A phenylalanine on a helix, with valines and tyrosines nearby, marks the binding site on this target, a STAS/SEC14 domain-containing protein from Pontibacter. A 74-residue minibinder meets it with its first two helices.

Target sequence: MVIFETPCVEISYVFQVSCLFIKWLSKPDTASFIEAHGAALQFSIDNPVVRSYCTDLTSIGSLTREQESWLSLEYYQKSYNKLKKDFFVAVIFSEEHFKAVVTNYQIPSALSPHPYVYFNYFTDQQEALHWLESIEKGQDLAFLSTVS

Starting binder: SLNWKVIRSLFNLLESNQDYAIMRMIASSAQELMIDILEIEDPNDIDAIISKMKYYKKKHPELKEMVDIVLSDL

In silico complex, binder last:
């Protein structure tokens, strides 16, 4: 069920997994990026069963540094303050993008400011949705980041 | 393909680590392992992938826990 749509993004609710699927069709400007995430947050406020998100970046490659900073410093904290729960984000890269991420890996300069967001990275949509489904049914925390 | 599944699992375990001292200790050897798995000619060669993982586990004891977790899922 499509809940938000512009020329650059389609956000759908996936009933089987109780997740929002955010598919980027073309590179957004920052205003469009913020608008789409605002719609996702509002839907999650209105539908408390939603705590899982899948973001498909396969068509646009990477986000801008401005967009990544806004997510990390503002959006995740705002979302946690409104939702009061941990949430799970599956990120889908193209194989070429993920290869570049692996080969250019650098140790992060600081611990995550949002330990309540659990990330997992994929190159295949079905694997990403399968991971989110396993979280809905229960989860193996040995694979996930800890809050400690 | 199987190689990407394994590499994804290794990467996600590395990224989930909460201790910077541990991350600094394992990051280079974990990256080397992932690159070596990418270079395996057959992306579905489970025996080659397991062999590479066991080699790195022996050569780099700091990777033991990470390798054991991923191997247990294969």
């Amino acid at each position: 069920m499509v809940i938000f749509e512009t020329p650059c993004v389609e956000i759908s609710y996936v009933f089987q997994v109780s997740c929002l699927f955010i598919k980027w069709l073309s590179k957004p400007d920052t205003a469009s990026f913020i608008e789409a995430h605002g719609a996702a947050l509002q839907f999650s406020i209105d539908n408390p069963v939603v705590r899982s998100y899948c973001t498909d970046l396969t068509s646009i490659g990477s986000l801008t540094r401005e967009q990544e900073s806004w997510l990390s410093l503002e959006y995740y904290q705002k979302s946690y303050n409104k939702l009061k729960k941990d949430f799970f984000v599956a990120v889908i890269f193209s194989e070429e993008h993920f290869k570049a991420v692996v080969t250019n890996y650098q140790i992060p300069s600081a611990l995550s400011p949002h330990p309540y967001v659990y990330f997992n990275y994929f190159t295949d949509q079905q694997e990403a949705l399968h991971w989110l489904e396993s979280i809905e049914k229960g989860q193996d925390l040995a694979f996930l980041s800890t809050v400690s | 393909s199987l190689n990407w599944k394994v590499i994804r699992s290794l990467f996600n375990l590395l990224e989930s680590n909460q201790d910077y001292a541990i991350m600094r200790m394992i990051a280079s050897s974990a990256q080397e392992l992932m690159i070596d798995i990418l270079e395996i000619e057959d992306p579905n060669d489970i025996d080659a992938i397991i062999s590479k993982m066991k080699y790195y586990k022996k050569k780099h004891p700091e990777l033991k826990e990470m390798v054991d977790i991923v191997l247990s899922d294969l």

Every structure and change in binding described here is computed, not measured. Each mutant is built on and compared with the working design, the best binder so far. All substitutions are in the binder, and residues numbered 95 or higher belong to the target.

Problem: Is p.Ser16Asn predicted to be tolerated without loss of affinity?

Solution: Yes, and predicted affinity even improves. Ser16, on helix 1, only grazes the target from Phe143 to Thr146. Asparagine hydrogen-bonds to Asn120 and the backbone of Phe119, so its longer amide side chain probably reaches a strand that serine cannot. Asn16 joins the working design.

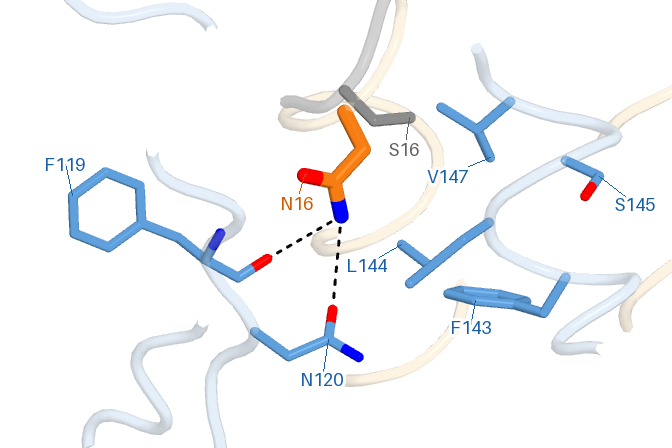
Close-up of p.Ser16Asn, with the old side chain gray, the new one orange, and target residues including Phe119, Asn120 and Phe143 blue. These views use one predicted model apiece and draw its polar contacts as dashes; only those that persist from model to model count as bonds in the text.

Problem: If p.Met23Tyr is made, would you expect a stronger or weaker binder?

Solution: Weaker, by prediction. Met23, on helix 2, rests against Ile107 in a target loop, whereas tyrosine finds no lasting contact. Binder Tyr20 also loses its hold on Ile107 and Pro108, suggesting that the rigid ring unsettles the fit along this loop. Met23 stays.

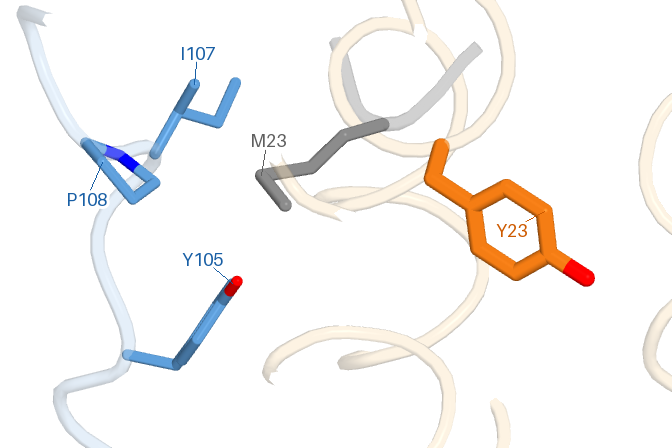
The p.Met23Tyr substitution beside target Tyr105, Ile107 and Pro108.

Problem: Is p.Glu15Arg/p.Tyr20Phe a predicted gain-of-affinity pair?

Solution: No, it reduces computed affinity. Glu15 hydrogen-bonds to Tyr105 and lies against it, while arginine leaves that ring and bonds to Tyr121. Phe20 still covers the target loop but, lacking a hydroxyl, loses the hydrogen bonds to the Pro108 and Ser109 backbone. Either change could be responsible, and neither is kept.

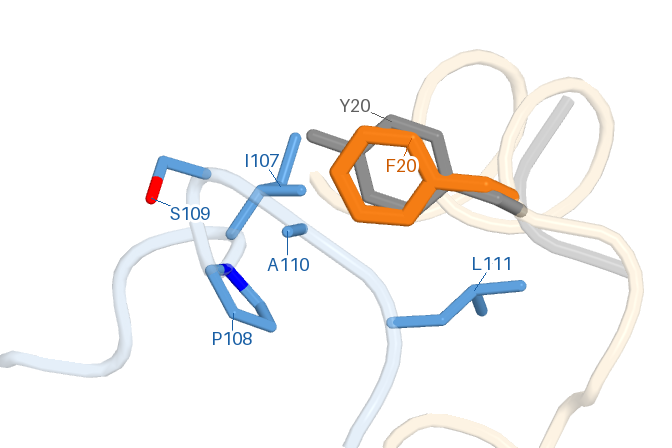
The p.Tyr20Phe substitution with the target loop from Ile107 to Leu111.

Problem: Can the binder take p.Trp4Ile/p.Ile7Ala/p.Ser9Lys without losing predicted affinity?

Solution: Yes, and modelled affinity rises. On helix 1, Trp4 lies against Glu95, Phe98 and Lys99 and hydrogen-bonds to Glu95; the smaller isoleucine touches Glu95 and Thr123. Ala7 settles onto Phe98, which Ile7 only brushes, and position 9 has no stable contact either way. Binder Leu38 gains Val102, while Glu15 stops packing against Tyr105. Less bulk may let the helix seat better, though no substitution can be credited alone. All three are carried forward.

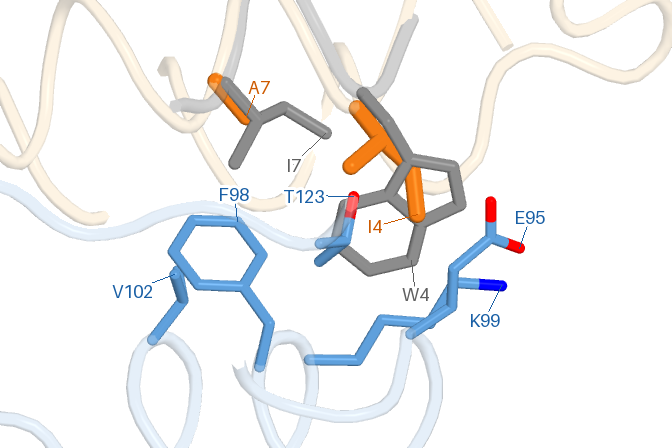
The p.Trp4Ile/p.Ile7Ala substitutions with target Glu95, Phe98, Lys99, Val102 and Thr123.

Problem: Would you expect p.Asn16Ile to give a stronger or weaker binder?

Solution: Weaker, in the model. In the working design, Asn16 hydrogen-bonds to the Phe119 backbone and leans on Phe143. Isoleucine has no polar side-chain group and scarcely reaches Phe143, so the missing bond is a likely cause. Asn16 remains.

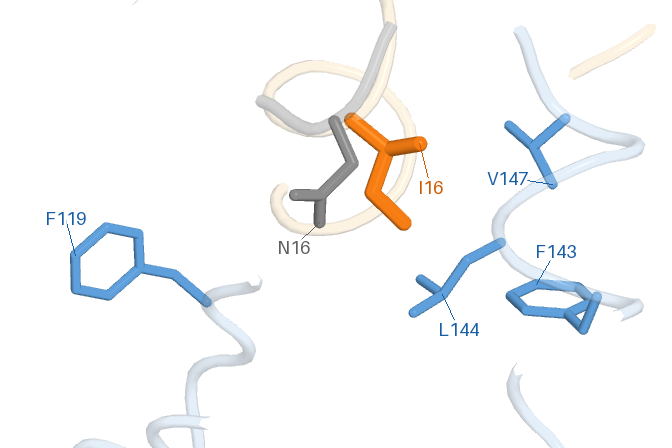
The p.Asn16Ile substitution near target Phe119 and Phe143.

Problem: Does p.Phe11Lys/p.Asn16Val bring a predicted gain of affinity?

Solution: No, predicted affinity falls sharply. Phe11, on helix 1, sits among Phe98, Val101, Tyr105 and Tyr121, and Asn16 bonds to the Phe119 backbone. The mutant cannot be placed reliably, so its contacts are unknown. A charge in a hydrophobic pocket and the loss of the amide could both contribute. Neither substitution is kept.

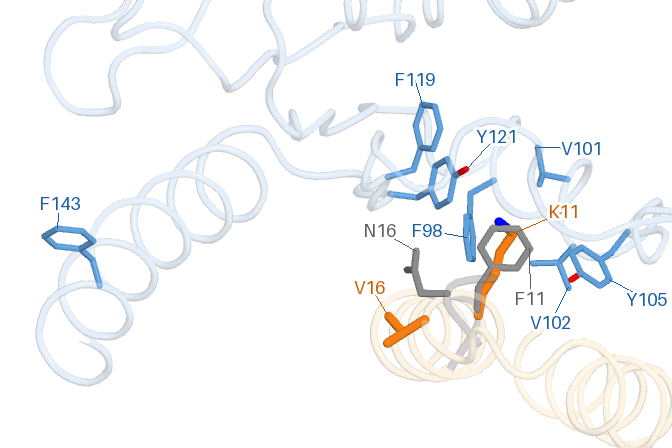
The p.Phe11Lys/p.Asn16Val positions with target Phe98, Tyr105, Phe119 and Tyr121.

Problem: Is p.Phe11Gln/p.Tyr20Asn/p.Met23Arg tolerated with modelled affinity intact?

Solution: No, much of the predicted affinity is lost. Of the pocket around Phe11, glutamine retains only Phe98. Asn20 gives up tyrosine's packing and backbone bonds along the loop, merely skimming Leu111 and Pro113, and Arg23 keeps Pro108 but loses Ile107. Thinner hydrophobic contact on both helices probably explains the drop. The working design is unchanged.

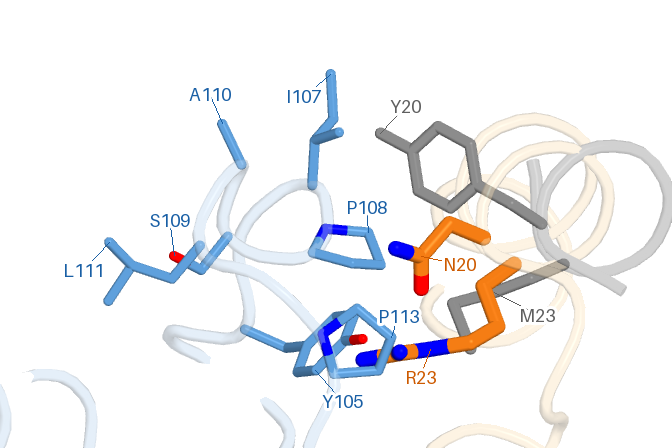
The p.Tyr20Asn/p.Met23Arg substitutions with target Ile107, Pro108, Leu111 and Pro113.

Problem: With p.Phe11Asp alone, is the predicted binder stronger or weaker?

Solution: Far weaker, as computed. The ring that contacts Phe98, Val101, Tyr105 and Tyr121 is gone, and no dependable binding arrangement emerges. Here position 11 alone accounts for the loss, presumably because a short carboxylate fills little of the pocket and is costly to take out of water. Phe11 stays.

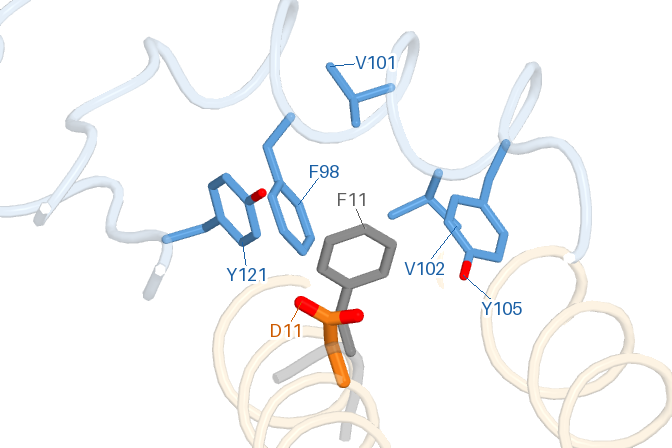
The p.Phe11Asp position among target Phe98, Val101, Tyr105 and Tyr121.

Problem: Is p.Phe11Val a gain-of-affinity substitution in the model?

Solution: No, it greatly reduces predicted affinity. Valine reaches Phe98 and Tyr121 but not Val101 or Tyr105, and renewed packing of binder Glu15 against Tyr105 does not compensate. Hydrophobicity alone seems insufficient without the reach and flat face of the ring. The substitution is dropped.

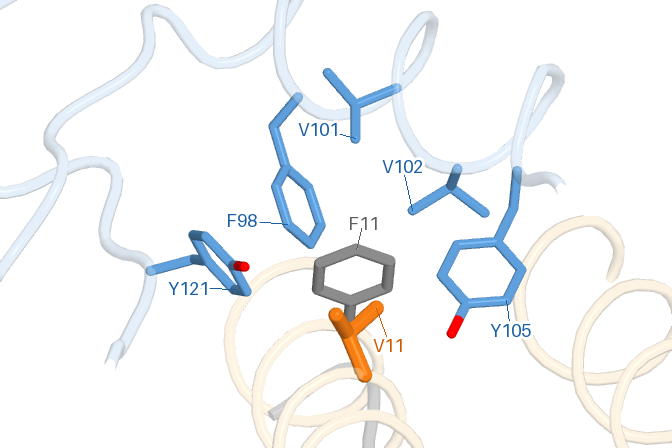
The p.Phe11Val substitution with target Phe98, Val101, Tyr105 and Tyr121.

Problem: Is p.Ala7Val/p.Glu15Ile expected to be tolerated without loss of affinity?

Solution: Yes, and computed affinity improves as well. Val7 keeps Phe98 and adds Val102. Ile15 trades glutamate's hydrogen bond to Tyr105 for packing against that ring, while still touching Tyr121. Elsewhere, Phe11 gains Val102, Asn16 bonds to Asn120 and Gln31 to the Tyr105 backbone, though Met23 loses Pro108. Together the pair plausibly extends the nonpolar surface around Phe11, and both enter the working design.

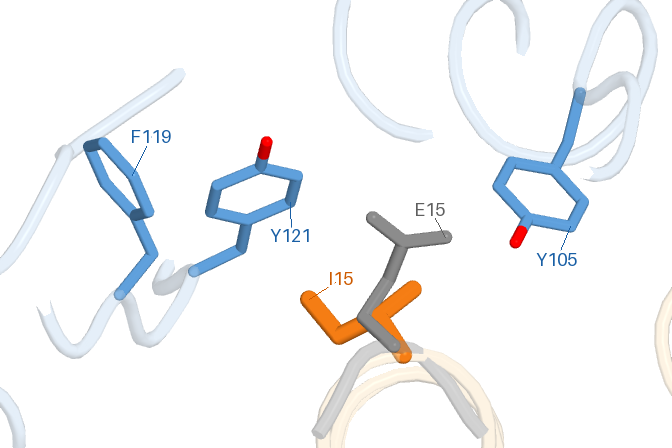
The p.Glu15Ile substitution with target Tyr105, Phe119 and Tyr121.

Problem: If p.Lys9Ala/p.Phe11Tyr/p.Asp73Gln is made, would you predict stronger or weaker binding?

Solution: Weaker binding is predicted. Tyr11 touches the same residues as Phe11. Ala9 grazes Thr146 where lysine has no steady partner, and position 73, on helix 4, stays at the fringe near Thr146. These contacts do not explain the loss; burying the new hydroxyl is one possible cost. None of the three is retained.

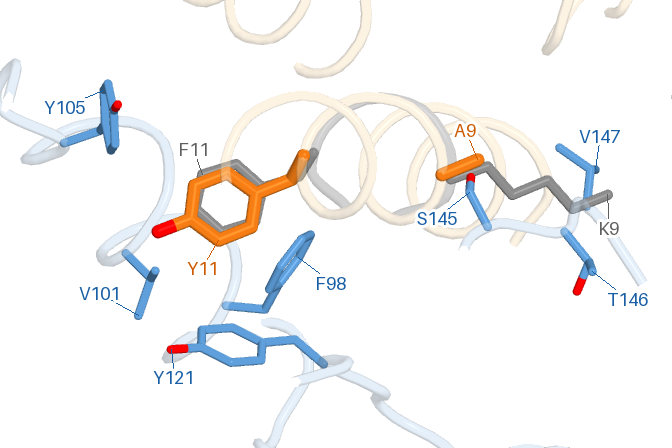
The p.Lys9Ala/p.Phe11Tyr substitutions with target Phe98, Tyr105, Tyr121 and Thr146.

Problem: Does p.Ile4Asp/p.Gln31Leu count as a predicted gain in affinity?

Solution: No, modelled affinity drops steeply. Ile4 lies against Glu95, Phe98, Lys99 and Thr123; aspartate forms a salt bridge with Lys99 but sits near the like charge of Glu95. On helix 2, Leu31 touches Tyr105 but forfeits glutamine's hydrogen bonds to the backbone of Val102, Thr103 and Tyr105. Binder Leu14 also loses Tyr105, and Met23 and Arg24 lose Ile107. Repulsion and lost bonds may both matter. The pair is set aside.

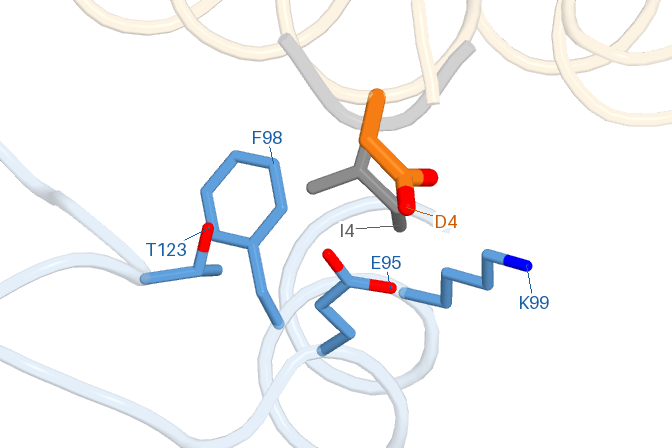
The p.Ile4Asp substitution with target Glu95, Phe98, Lys99 and Thr123.

Problem: Can p.Ile4Arg/p.Arg24Leu/p.Met34Trp be accommodated at no cost in predicted affinity?

Solution: No, the computed loss is large. In the working design, Ile4 fits beside Glu95, Phe98 and Lys99, Arg24 lies on Ile107, and Met34 on Val102. The mutant yields no trustworthy complex. Arginine near Lys99 or a bulky tryptophan against Val102 might be at fault, but the effects cannot be separated. The working design stands.

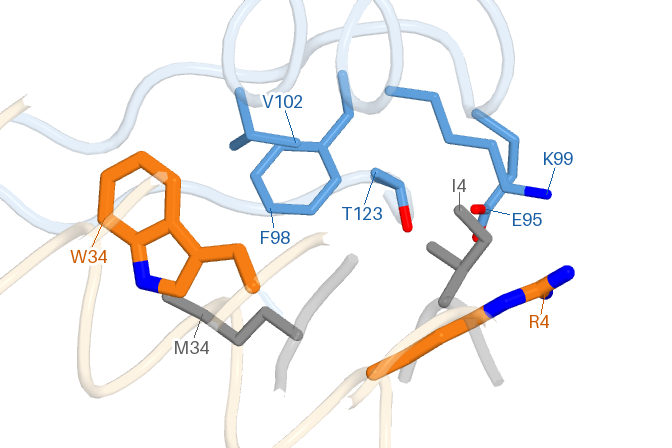
The p.Ile4Arg/p.Met34Trp positions with target Glu95, Phe98, Lys99 and Val102.

Problem: Would you expect p.Phe11Leu/p.Leu38Asp to bind more strongly or more weakly?

Solution: Far more weakly, by prediction. Phe11 fills the pocket between Phe98 and Tyr105, and Leu38, on helix 2, covers Lys99 and Val102. How the mutant would sit is unresolved. Leucine may underfill the pocket, and aspartate would bring a charge to nonpolar Val102. Neither is adopted.

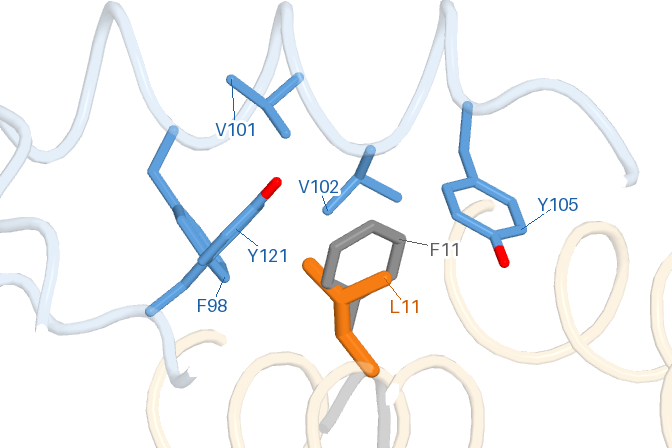
The p.Phe11Leu position with target Phe98, Val101, Val102, Tyr105 and Tyr121.

Problem: Is p.Arg8Glu/p.Asn12Phe/p.Tyr20Trp modelled as a gain-of-affinity mutant?

Solution: No, predicted affinity is much reduced. Arg8 forms a salt bridge with Glu127, Asn12 hydrogen-bonds to the Tyr121 backbone, and Tyr20 to the backbone from Pro108 to Ala110. The mutant has no reliable placement, but glutamate would be expected to repel Glu127, and the new rings lack the amide and hydroxyl they replace. All three are discarded.

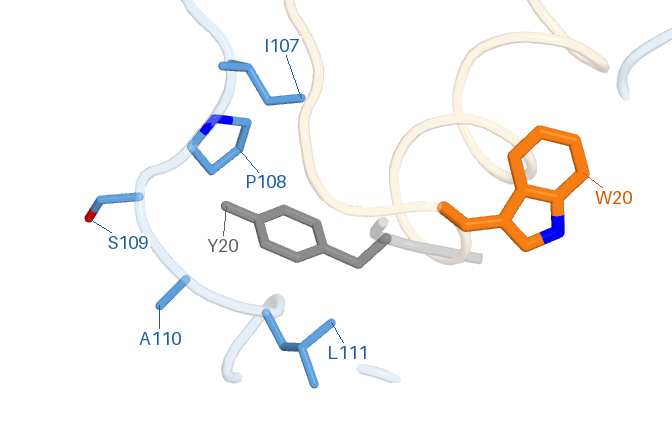
The p.Tyr20Trp substitution, laid onto the working design's pose, beside target Ile107 to Leu111.

Problem: Is p.Met34Asn/p.Leu38Val tolerated without a predicted loss of affinity?

Solution: No, modelled affinity declines. Asn34 still touches Val102, though with a polar group in place of methionine, and the shorter Val38 keeps Lys99 but loses Val102. Binder Ser1 gains a hydrogen bond to Glu95 and Asn12 a contact with Tyr121, while Met23 leaves Ile107. Poorer nonpolar cover for Val102 is a reasonable inference. Met34 and Leu38 stay.

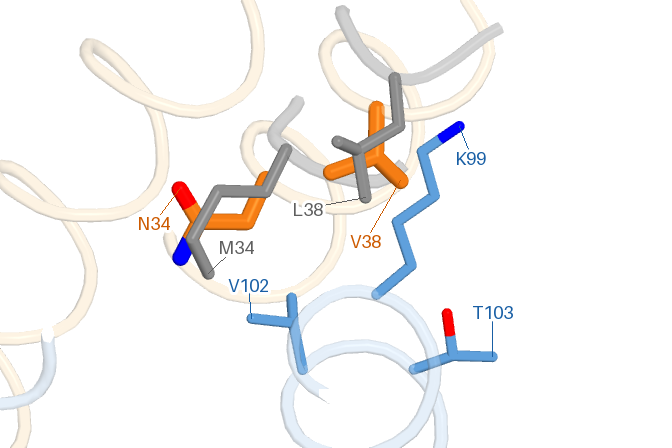
The p.Met34Asn/p.Leu38Val substitutions with target Lys99, Val102 and Thr103.

Problem: Should p.Arg8Phe/p.Arg24Ile be expected to strengthen or weaken binding?

Solution: It is predicted to weaken binding greatly. Phe8 keeps arginine's contacts with Phe98, Tyr121 and Phe122 and adds Thr123, but cannot pair with Glu127. Ile24 hardly meets Ile107, on which Arg24 rests. Ile4 also loses Thr123, and Met23 loses Ile107. Extra ring contact apparently cannot offset losing the salt bridge and loop packing together. Both arginines remain.

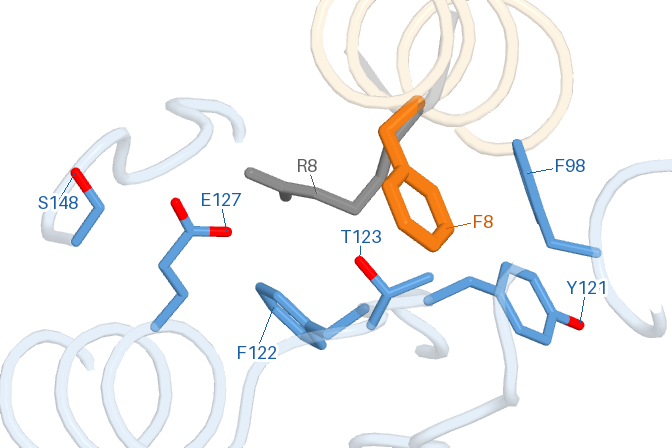
The p.Arg8Phe substitution with target Phe98, Tyr121, Phe122, Thr123 and Glu127.

Problem: Is p.Met23Lys predicted to be a gain-of-affinity substitution?

Solution: No, it cuts computed affinity severely. Met23 lies against Ile107, and with lysine there the binder finds no convincing position on the target. Both side chains are long and flexible, so the likely difficulty is a charge beside a hydrophobic part of the loop. Methionine is kept.

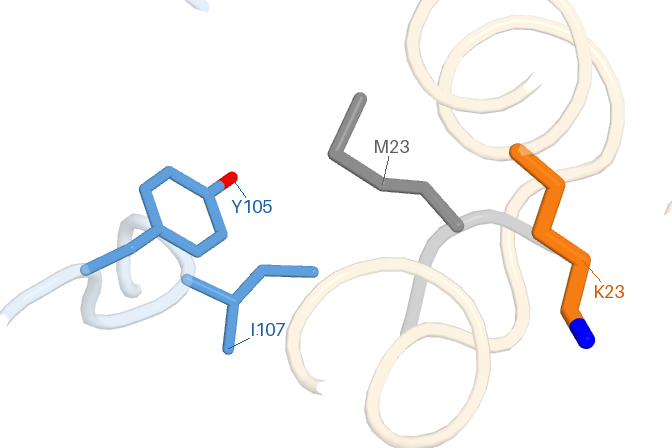
The p.Met23Lys substitution, laid onto the working design's pose, near target Tyr105 and Ile107.

Problem: Does the binder tolerate p.Arg8Tyr/p.Asn12Leu/p.Tyr20Asn with its predicted affinity preserved?

Solution: No, the predicted loss is large. Tyr8 keeps the aromatic neighbours and bonds to the Tyr121 backbone, but the Glu127 salt bridge goes. Leu12 loses asparagine's bond to that backbone, and Asn20 has no persistent contact with the loop. Ile4 loses Thr123, Asn16 its bond to Asn120, and Met23 its contact with Ile107. The damage may be shared among the three, and none is carried forward.

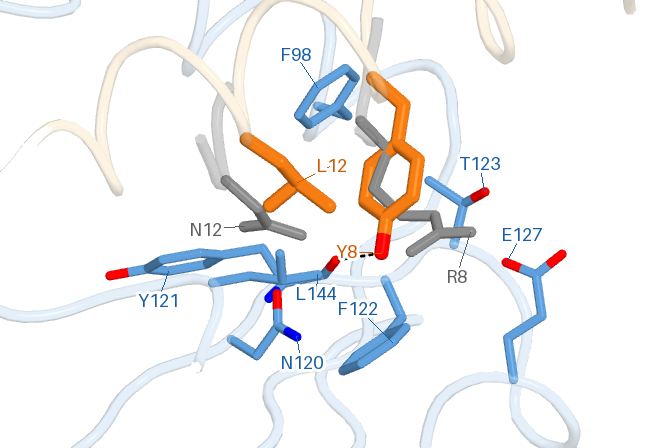
The p.Arg8Tyr/p.Asn12Leu substitutions with target Phe98, Asn120, Tyr121 and Glu127.

The best design of the series carries p.Trp4Ile/p.Ile7Val/p.Ser9Lys/p.Glu15Ile/p.Ser16Asn relative to the start. It is predicted to bind far better, and its interface is modelled with confidence.

Final binder: SLNIKVVRKLFNLLINNQDYAIMRMIASSAQELMIDILEIEDPNDIDAIISKMKYYKKKHPELKEMVDIVLSDL

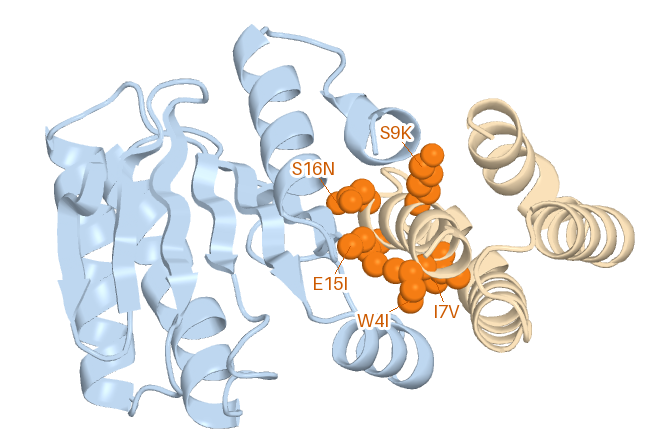
The whole final complex, with the target pale blue, the binder pale orange, and side chains that differ from the start as orange spheres.

Against this target, the predictions favor a hydrophobic centre edged with hydrogen bonds to the target's backbone. On helix 1, they favor phenylalanine at position 11, among Phe98, Val101, Val102, Tyr105 and Tyr121. Aliphatic Ile4, Val7 and Ile15 extend that surface, although each is judged only alongside other substitutions. Asn16 and Asn12 supply amides to the strand from Phe119 to Tyr121, and Arg8 offers a positive charge to Glu127.

On helix 2, the favored arrangement sets flexible, nonpolar Met23 against Ile107, with Tyr20 both covering the loop and bonding to its backbone. Gln31 bonds to the backbone where the target helix ends, while Met34 and Leu38 cover Val102. Of these, only position 23 is varied on its own.

The predictions argue most directly against a small or charged residue at 11, tyrosine or lysine at 23, and a nonpolar replacement for Asn16. The combined mutants also counsel against a charge at 4, polar residues over Val102, and giving up the salt bridge or backbone hydrogen bonds for more hydrophobic bulk.